Scientist: A phenylalanine on one of the target's strands stands out among the small aliphatic and polar side chains around it. The target is a P-II family nitrogen regulatory protein from Betaproteobacteria, and we start from a 91-residue minibinder.

The target sequence is: MNRPLQTRKLLTIVCEAALEKRLEKELPGFGAHGYTISDARGSGAHGRRDAAWPASANIRVEVLCDEAVAEAVVRHLEAQYFSSYQLVVFLSDVQVLRAEKF

The starting binder is: SQEILVVVEEDDEEVEVDAEDGDVSVTLTLERLREPDTFRLRAVVHVGGNEYENEPTIILPPQGVTHHIVIAANKGEVKTFTFDIVNRRHN

Colleague: That is the target's Phe90. In the starting model, binder strand 7 pairs with the target strand carrying it, while strands 4 and 5 add side-chain contacts. Nothing here is made or tested, so every structure and outcome is computed. We compare each design with the best so far, the reference, and keep only improvements.

Scientist: How does Y52F, on binder strand 5, affect recognition of the target?

Colleague: Predicted recognition looks essentially the same. Tyr52 rests against the target's Val14 and Val88, and phenylalanine keeps both while also reaching Trp53. The ring seems to do the work on this hydrophobic patch, with the hydroxyl dispensable.

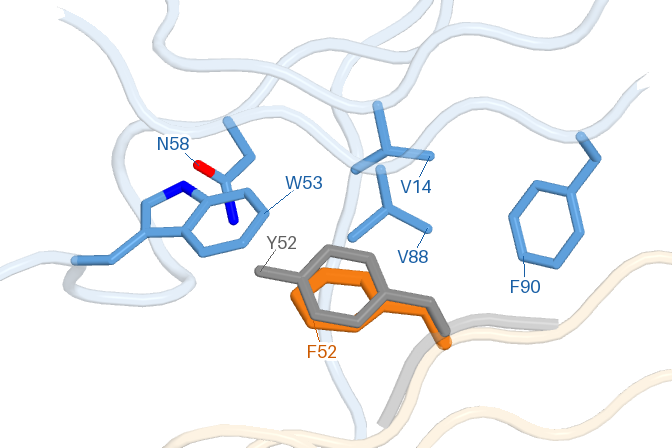
Y52F with the old binder overlaid on the new pose, showing the old side chain in gray, the new in orange, and target Val14, Trp53, Val88 and Phe90 in blue. Throughout, dashed lines are the polar contacts of just the one model drawn; the text follows the consensus of the predictions, so the two can differ.

Scientist: How does H46F, on strand 4, compare with the reference?

Colleague: It probably outperforms the reference, so we keep it. Neither histidine nor phenylalanine makes lasting contact with the target, which leaves the gain unexplained. Phenylalanine favors strands and might steady the binder's own sheet, but that is conjecture.

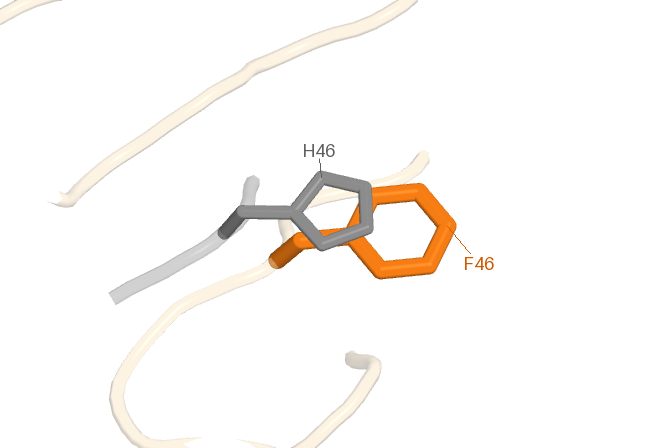
H46F, with no target residue near enough to show.

Scientist: Is binding enhanced by Q63T, on strand 7?

Colleague: No, predicted binding is essentially unaltered. Gln63 only grazes the target's Thr7, and the shorter threonine loses that touch. Elsewhere, binder Asn50 gains a hydrogen bond to target Gln86, without evident benefit.

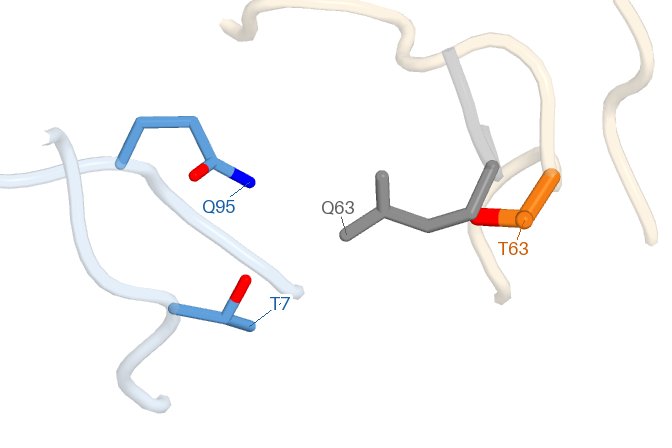
Q63T beside target Thr7 and Gln95.

Scientist: What does Q63S do to recognition?

Colleague: It looks much the same in the model. Serine also gives up the brush with target Thr7. Since all three polar residues fare alike, that contact probably matters little, and Gln63 stays.

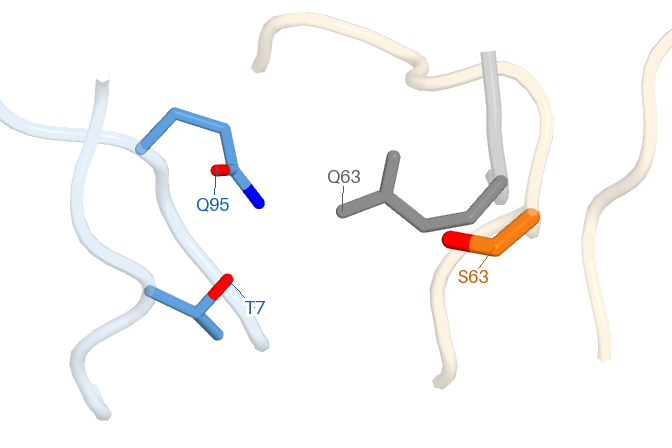
Q63S beside target Thr7 and Gln95.

Scientist: How would you rate I59F, on strand 6, against the reference?

Colleague: It probably does better, and joins H46F in the reference. Ile59 lies against the target's Leu5 and Gln95, whereas phenylalanine has no persistent partner in this model. The larger changes are along binder strand 7. Val65 and Thr66 lose contacts with target Asp93, and the hydrogen bond to target Ser92 passes from His67 to His68. His68 also meets target Phe90, and Ile69 pairs its backbone with target Leu91. This suggests that the strand slides by one residue into a better fit, though how the replacement would cause that is unclear.

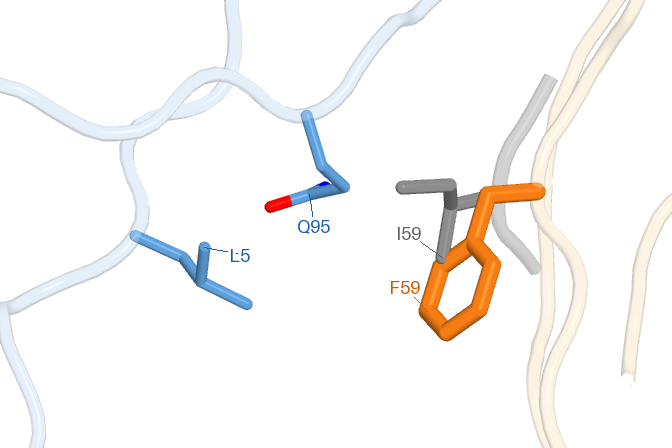
I59F with target Leu5 and Gln95.

Scientist: Does E53D, on strand 5, enhance binding?

Colleague: No, binding is predicted to diminish, so Glu53 stays. Both residues hydrogen-bond to the target's Arg60 through their backbone, and aspartate adds a salt bridge to it. However, binder His68 loses its contact with target Phe90. Aspartate suits strands less well than glutamate, and an exposed salt bridge may be too little compensation.

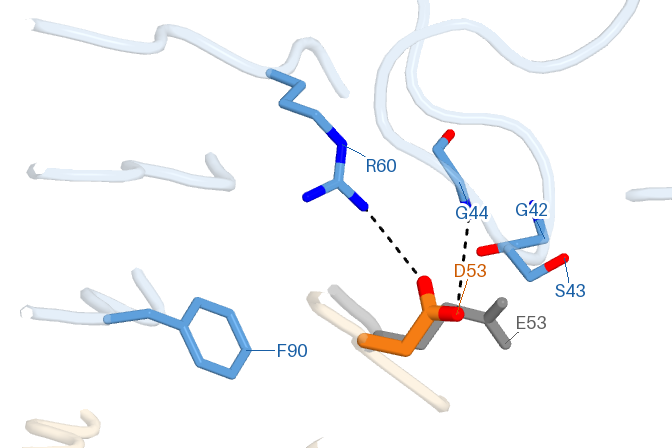
E53D near target Gly42, Ser43, Gly44, Arg60 and Phe90.

Scientist: Can you explain the effect on recognition of K75R, in the loop after strand 7?

Colleague: Computed recognition hardly changes. Lys75 lies against the target's Tyr85 and pairs with its backbone. Arginine does the same and adds a salt bridge to target Glu16. Water competes for surface charges, which may be why the extra pairing brings no advantage.

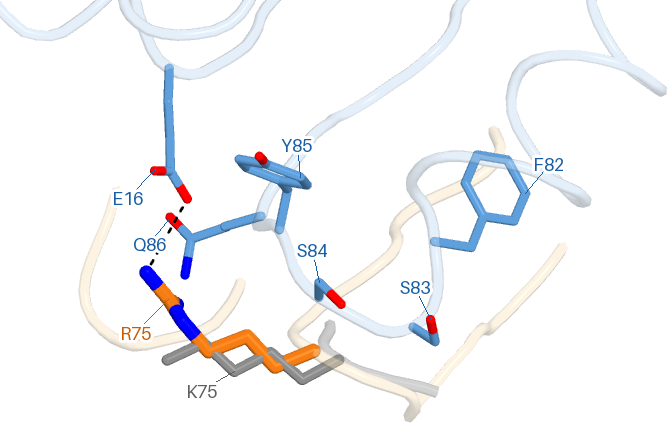
K75R with target Glu16, Phe82, Tyr85 and Gln86.

Scientist: How does H68L, on strand 7, measure up to the reference?

Colleague: It probably outperforms it, and we carry it forward with H46F and I59F. His68 touches the target's Phe90 and hydrogen-bonds to Ser92, while leucine simply nestles against Ser92. A nonpolar side chain may be easier to bury between the paired strands, since histidine must shed water from its polar ring.

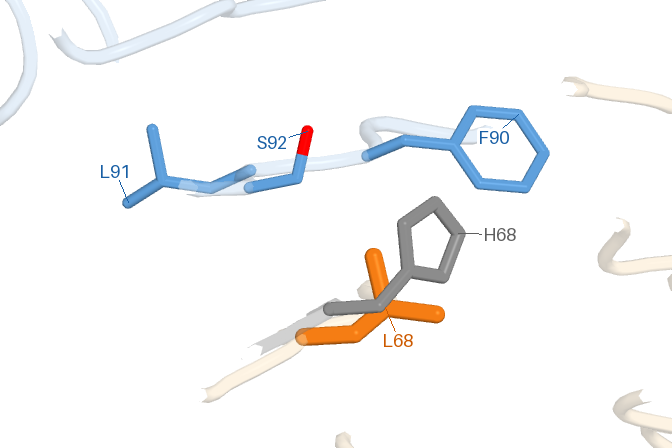
H68L facing target Phe90, Leu91 and Ser92.

Scientist: Is binding enhanced by V70I, further along that strand?

Colleague: No, it is expected to stay about level. Valine and isoleucine are both branched strand formers, and both sit against the target's Phe90. The extra carbon finds no new partner, and binder Asn54 loses its hydrogen bond to target Thr12.

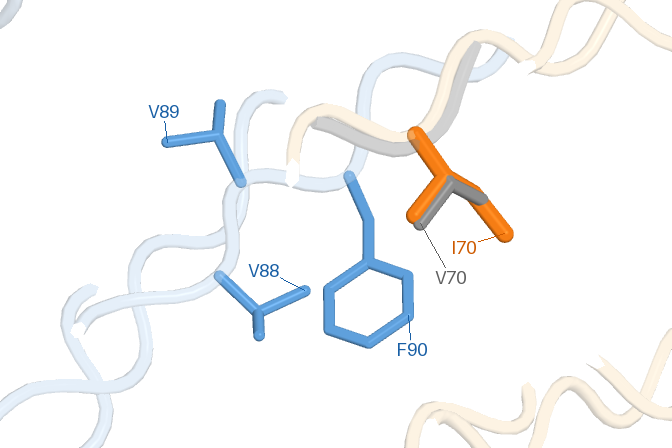
V70I alongside target Val88, Val89 and Phe90.

Scientist: What happens to recognition with A43Q, on strand 4?

Colleague: It looks essentially the same in the prediction. Glutamine contacts the target's Phe90 as alanine does, so there appears to be room for a longer side chain. Binder His67 gains backbone hydrogen bonds and packing with target Asp93, while Asn54 loses its bond to target Thr12. The changes may offset each other.

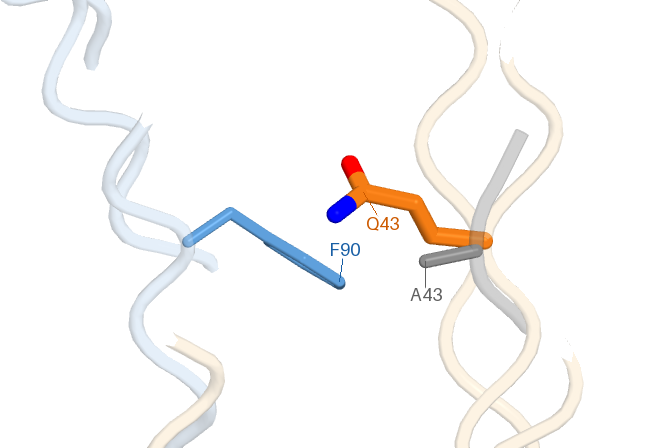
A43Q next to target Phe90.

Scientist: How does L68F fare against the reference?

Colleague: It probably matches it, so leucine stays. Phenylalanine keeps the contact with target Ser92 and extends to Phe90, while the bond from binder Asn54 to target Thr12 drops out. With leucine ahead of histidine and level with phenylalanine, I infer that nonpolar character counts for more here than having a ring.

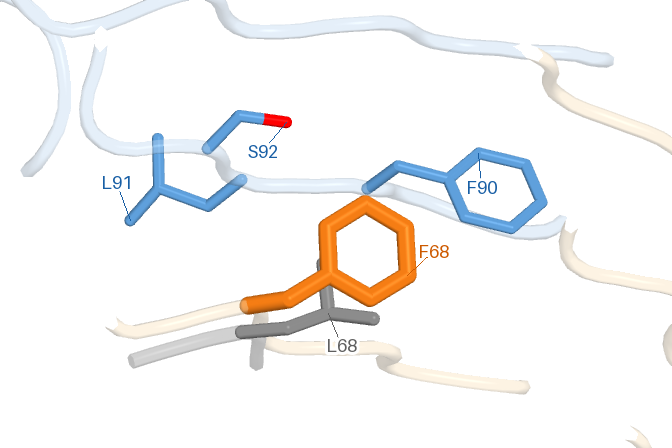
L68F facing target Phe90, Leu91 and Ser92.

Scientist: Does G49S, in the loop between strands 4 and 5, enhance binding?

Colleague: No, modelled binding is essentially unaltered. Neither residue engages the target consistently. Binder Val47 picks up target Gln86 and Leu68 lets go of target Ser92, but the loop seems to tolerate a small side chain.

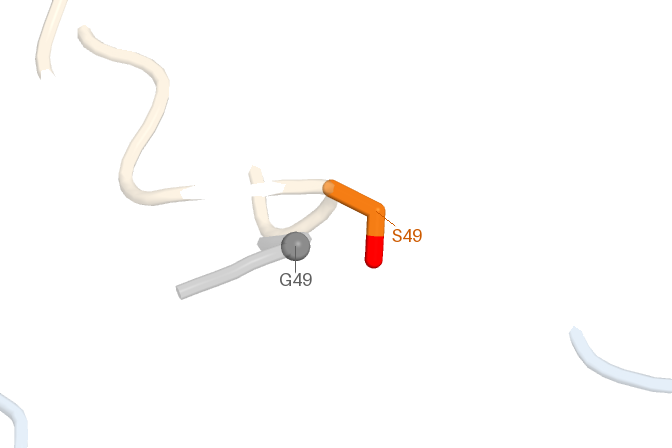
G49S, with no target residue within drawing range.

Scientist: How is recognition affected by N74D, at the end of strand 7?

Colleague: It is predicted to stay about the same. Asparagine and aspartate both lean on the target's Gln86 and hydrogen-bond to it. They are similar in shape and either can accept a bond from glutamine, so the charge seems incidental.

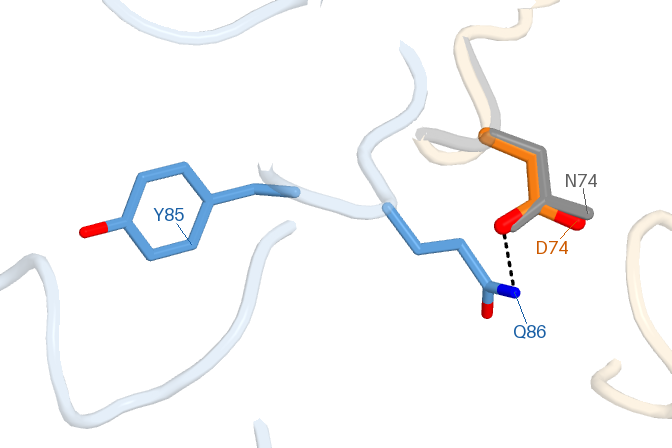
N74D beside target Tyr85 and Gln86.

Scientist: How would you assess E51K, on strand 5?

Colleague: It probably matches the reference. Neither glutamate nor lysine holds a contact with the target, so the charge reversal has no partner to attract or repel. Binder Val47 again reaches target Gln86, with no clear effect.

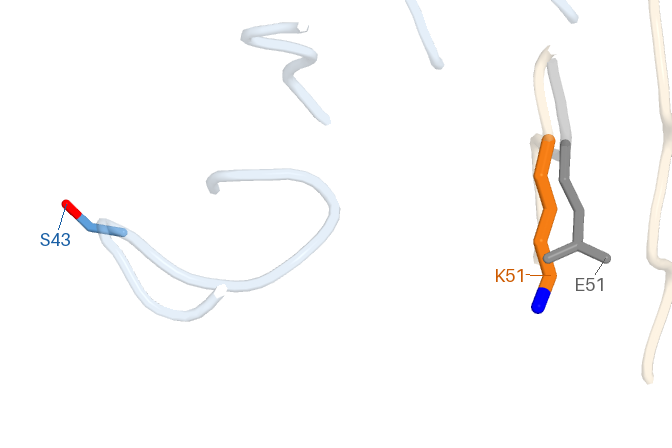
E51K near target Ser43.

Scientist: Is binding enhanced by A73I, on strand 7?

Colleague: No, the prediction is essentially unchanged. Ala73 fits against the target's Phe82 and Leu87 and pairs with the Leu87 backbone. Isoleucine keeps all that and reaches target Leu77 and Glu78. However, binder Gly76 loses its backbone bond to target Ser83, and Asn54 its bond to target Thr12. The added bulk may buy packing at the expense of the neighboring loop's fit.

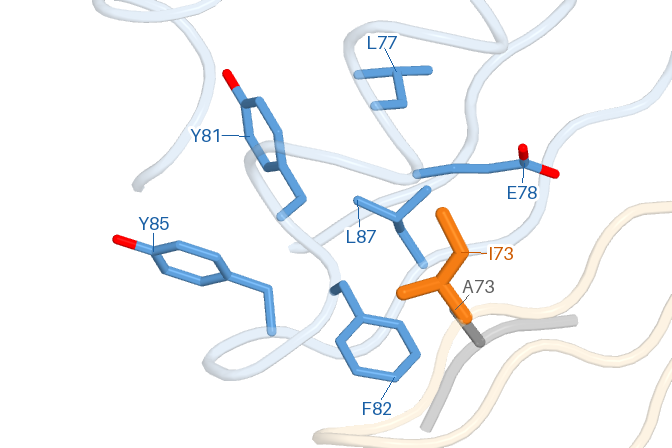
A73I among target Leu77, Glu78, Tyr81, Phe82, Tyr85 and Leu87.

Scientist: What does I58M, on strand 6, mean for recognition?

Colleague: Predicted recognition is much the same. Ile58 just skims the target's Asp93, and the more flexible methionine settles on no target residue. Binder Asn54 again loses its bond to target Thr12. Position 58 appears peripheral to the interface.

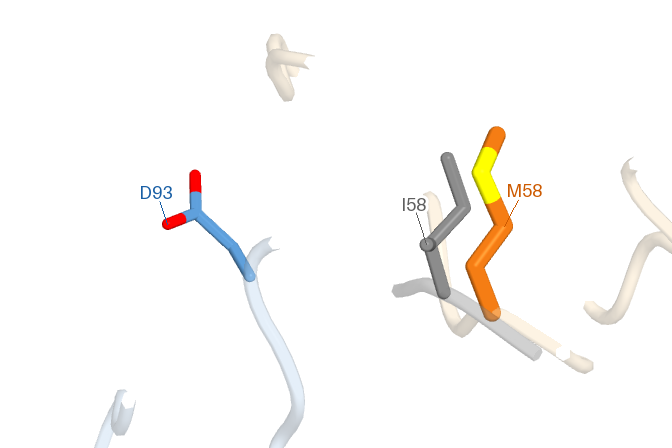
I58M near target Asp93.

Scientist: Which design is best overall?

Colleague: H46F+I59F+H68L, which is predicted to be far better than the start and has a confidently modelled interface. In this model Phe59 does touch target Gln95, so its contact varies between predictions.

Its sequence is: SQEILVVVEEDDEEVEVDAEDGDVSVTLTLERLREPDTFRLRAVVFVGGNEYENEPTIFLPPQGVTHLIVIAANKGEVKTFTFDIVNRRHN

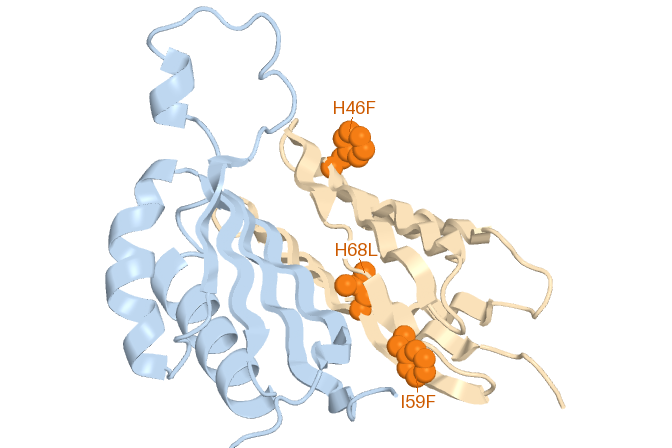
The final complex, with the target in pale blue, the binder in pale orange and the replaced side chains as orange spheres.

Scientist: So what does this target want from a binder?

Colleague: The predictions favor a strand paired with its own. Binder Ile69, Ile71 and Ala73 bond to the backbone of target Leu91, Val89 and Leu87, one residue along from the starting arrangement. Binder Lys75 and Gly76 continue the backbone bonding onto the target's loop at Tyr85, Ser83 and Phe82.

Around that pairing, they favor mostly nonpolar cover. Binder Ala43, Val45, Asn54 and Val70 surround target Phe90, while Ile71, Ala73 and Val78 meet target Phe82. An aromatic ring at binder position 52 suits target Val14 and Val88, and leucine or phenylalanine suits position 68, opposite target Ser92. Phenylalanine is also favored at binder positions 46 and 59, for less certain reasons. Polar side chains have their place too, with binder Asn54 bonding to target Arg60, and asparagine or aspartate at 74 to target Gln86.

The predictions argue against aspartate at binder position 53 and histidine at 68. They also give no reason to chase added surface salt bridges or extra bulk at positions 43, 70 and 73, where the existing side chains appear sufficient.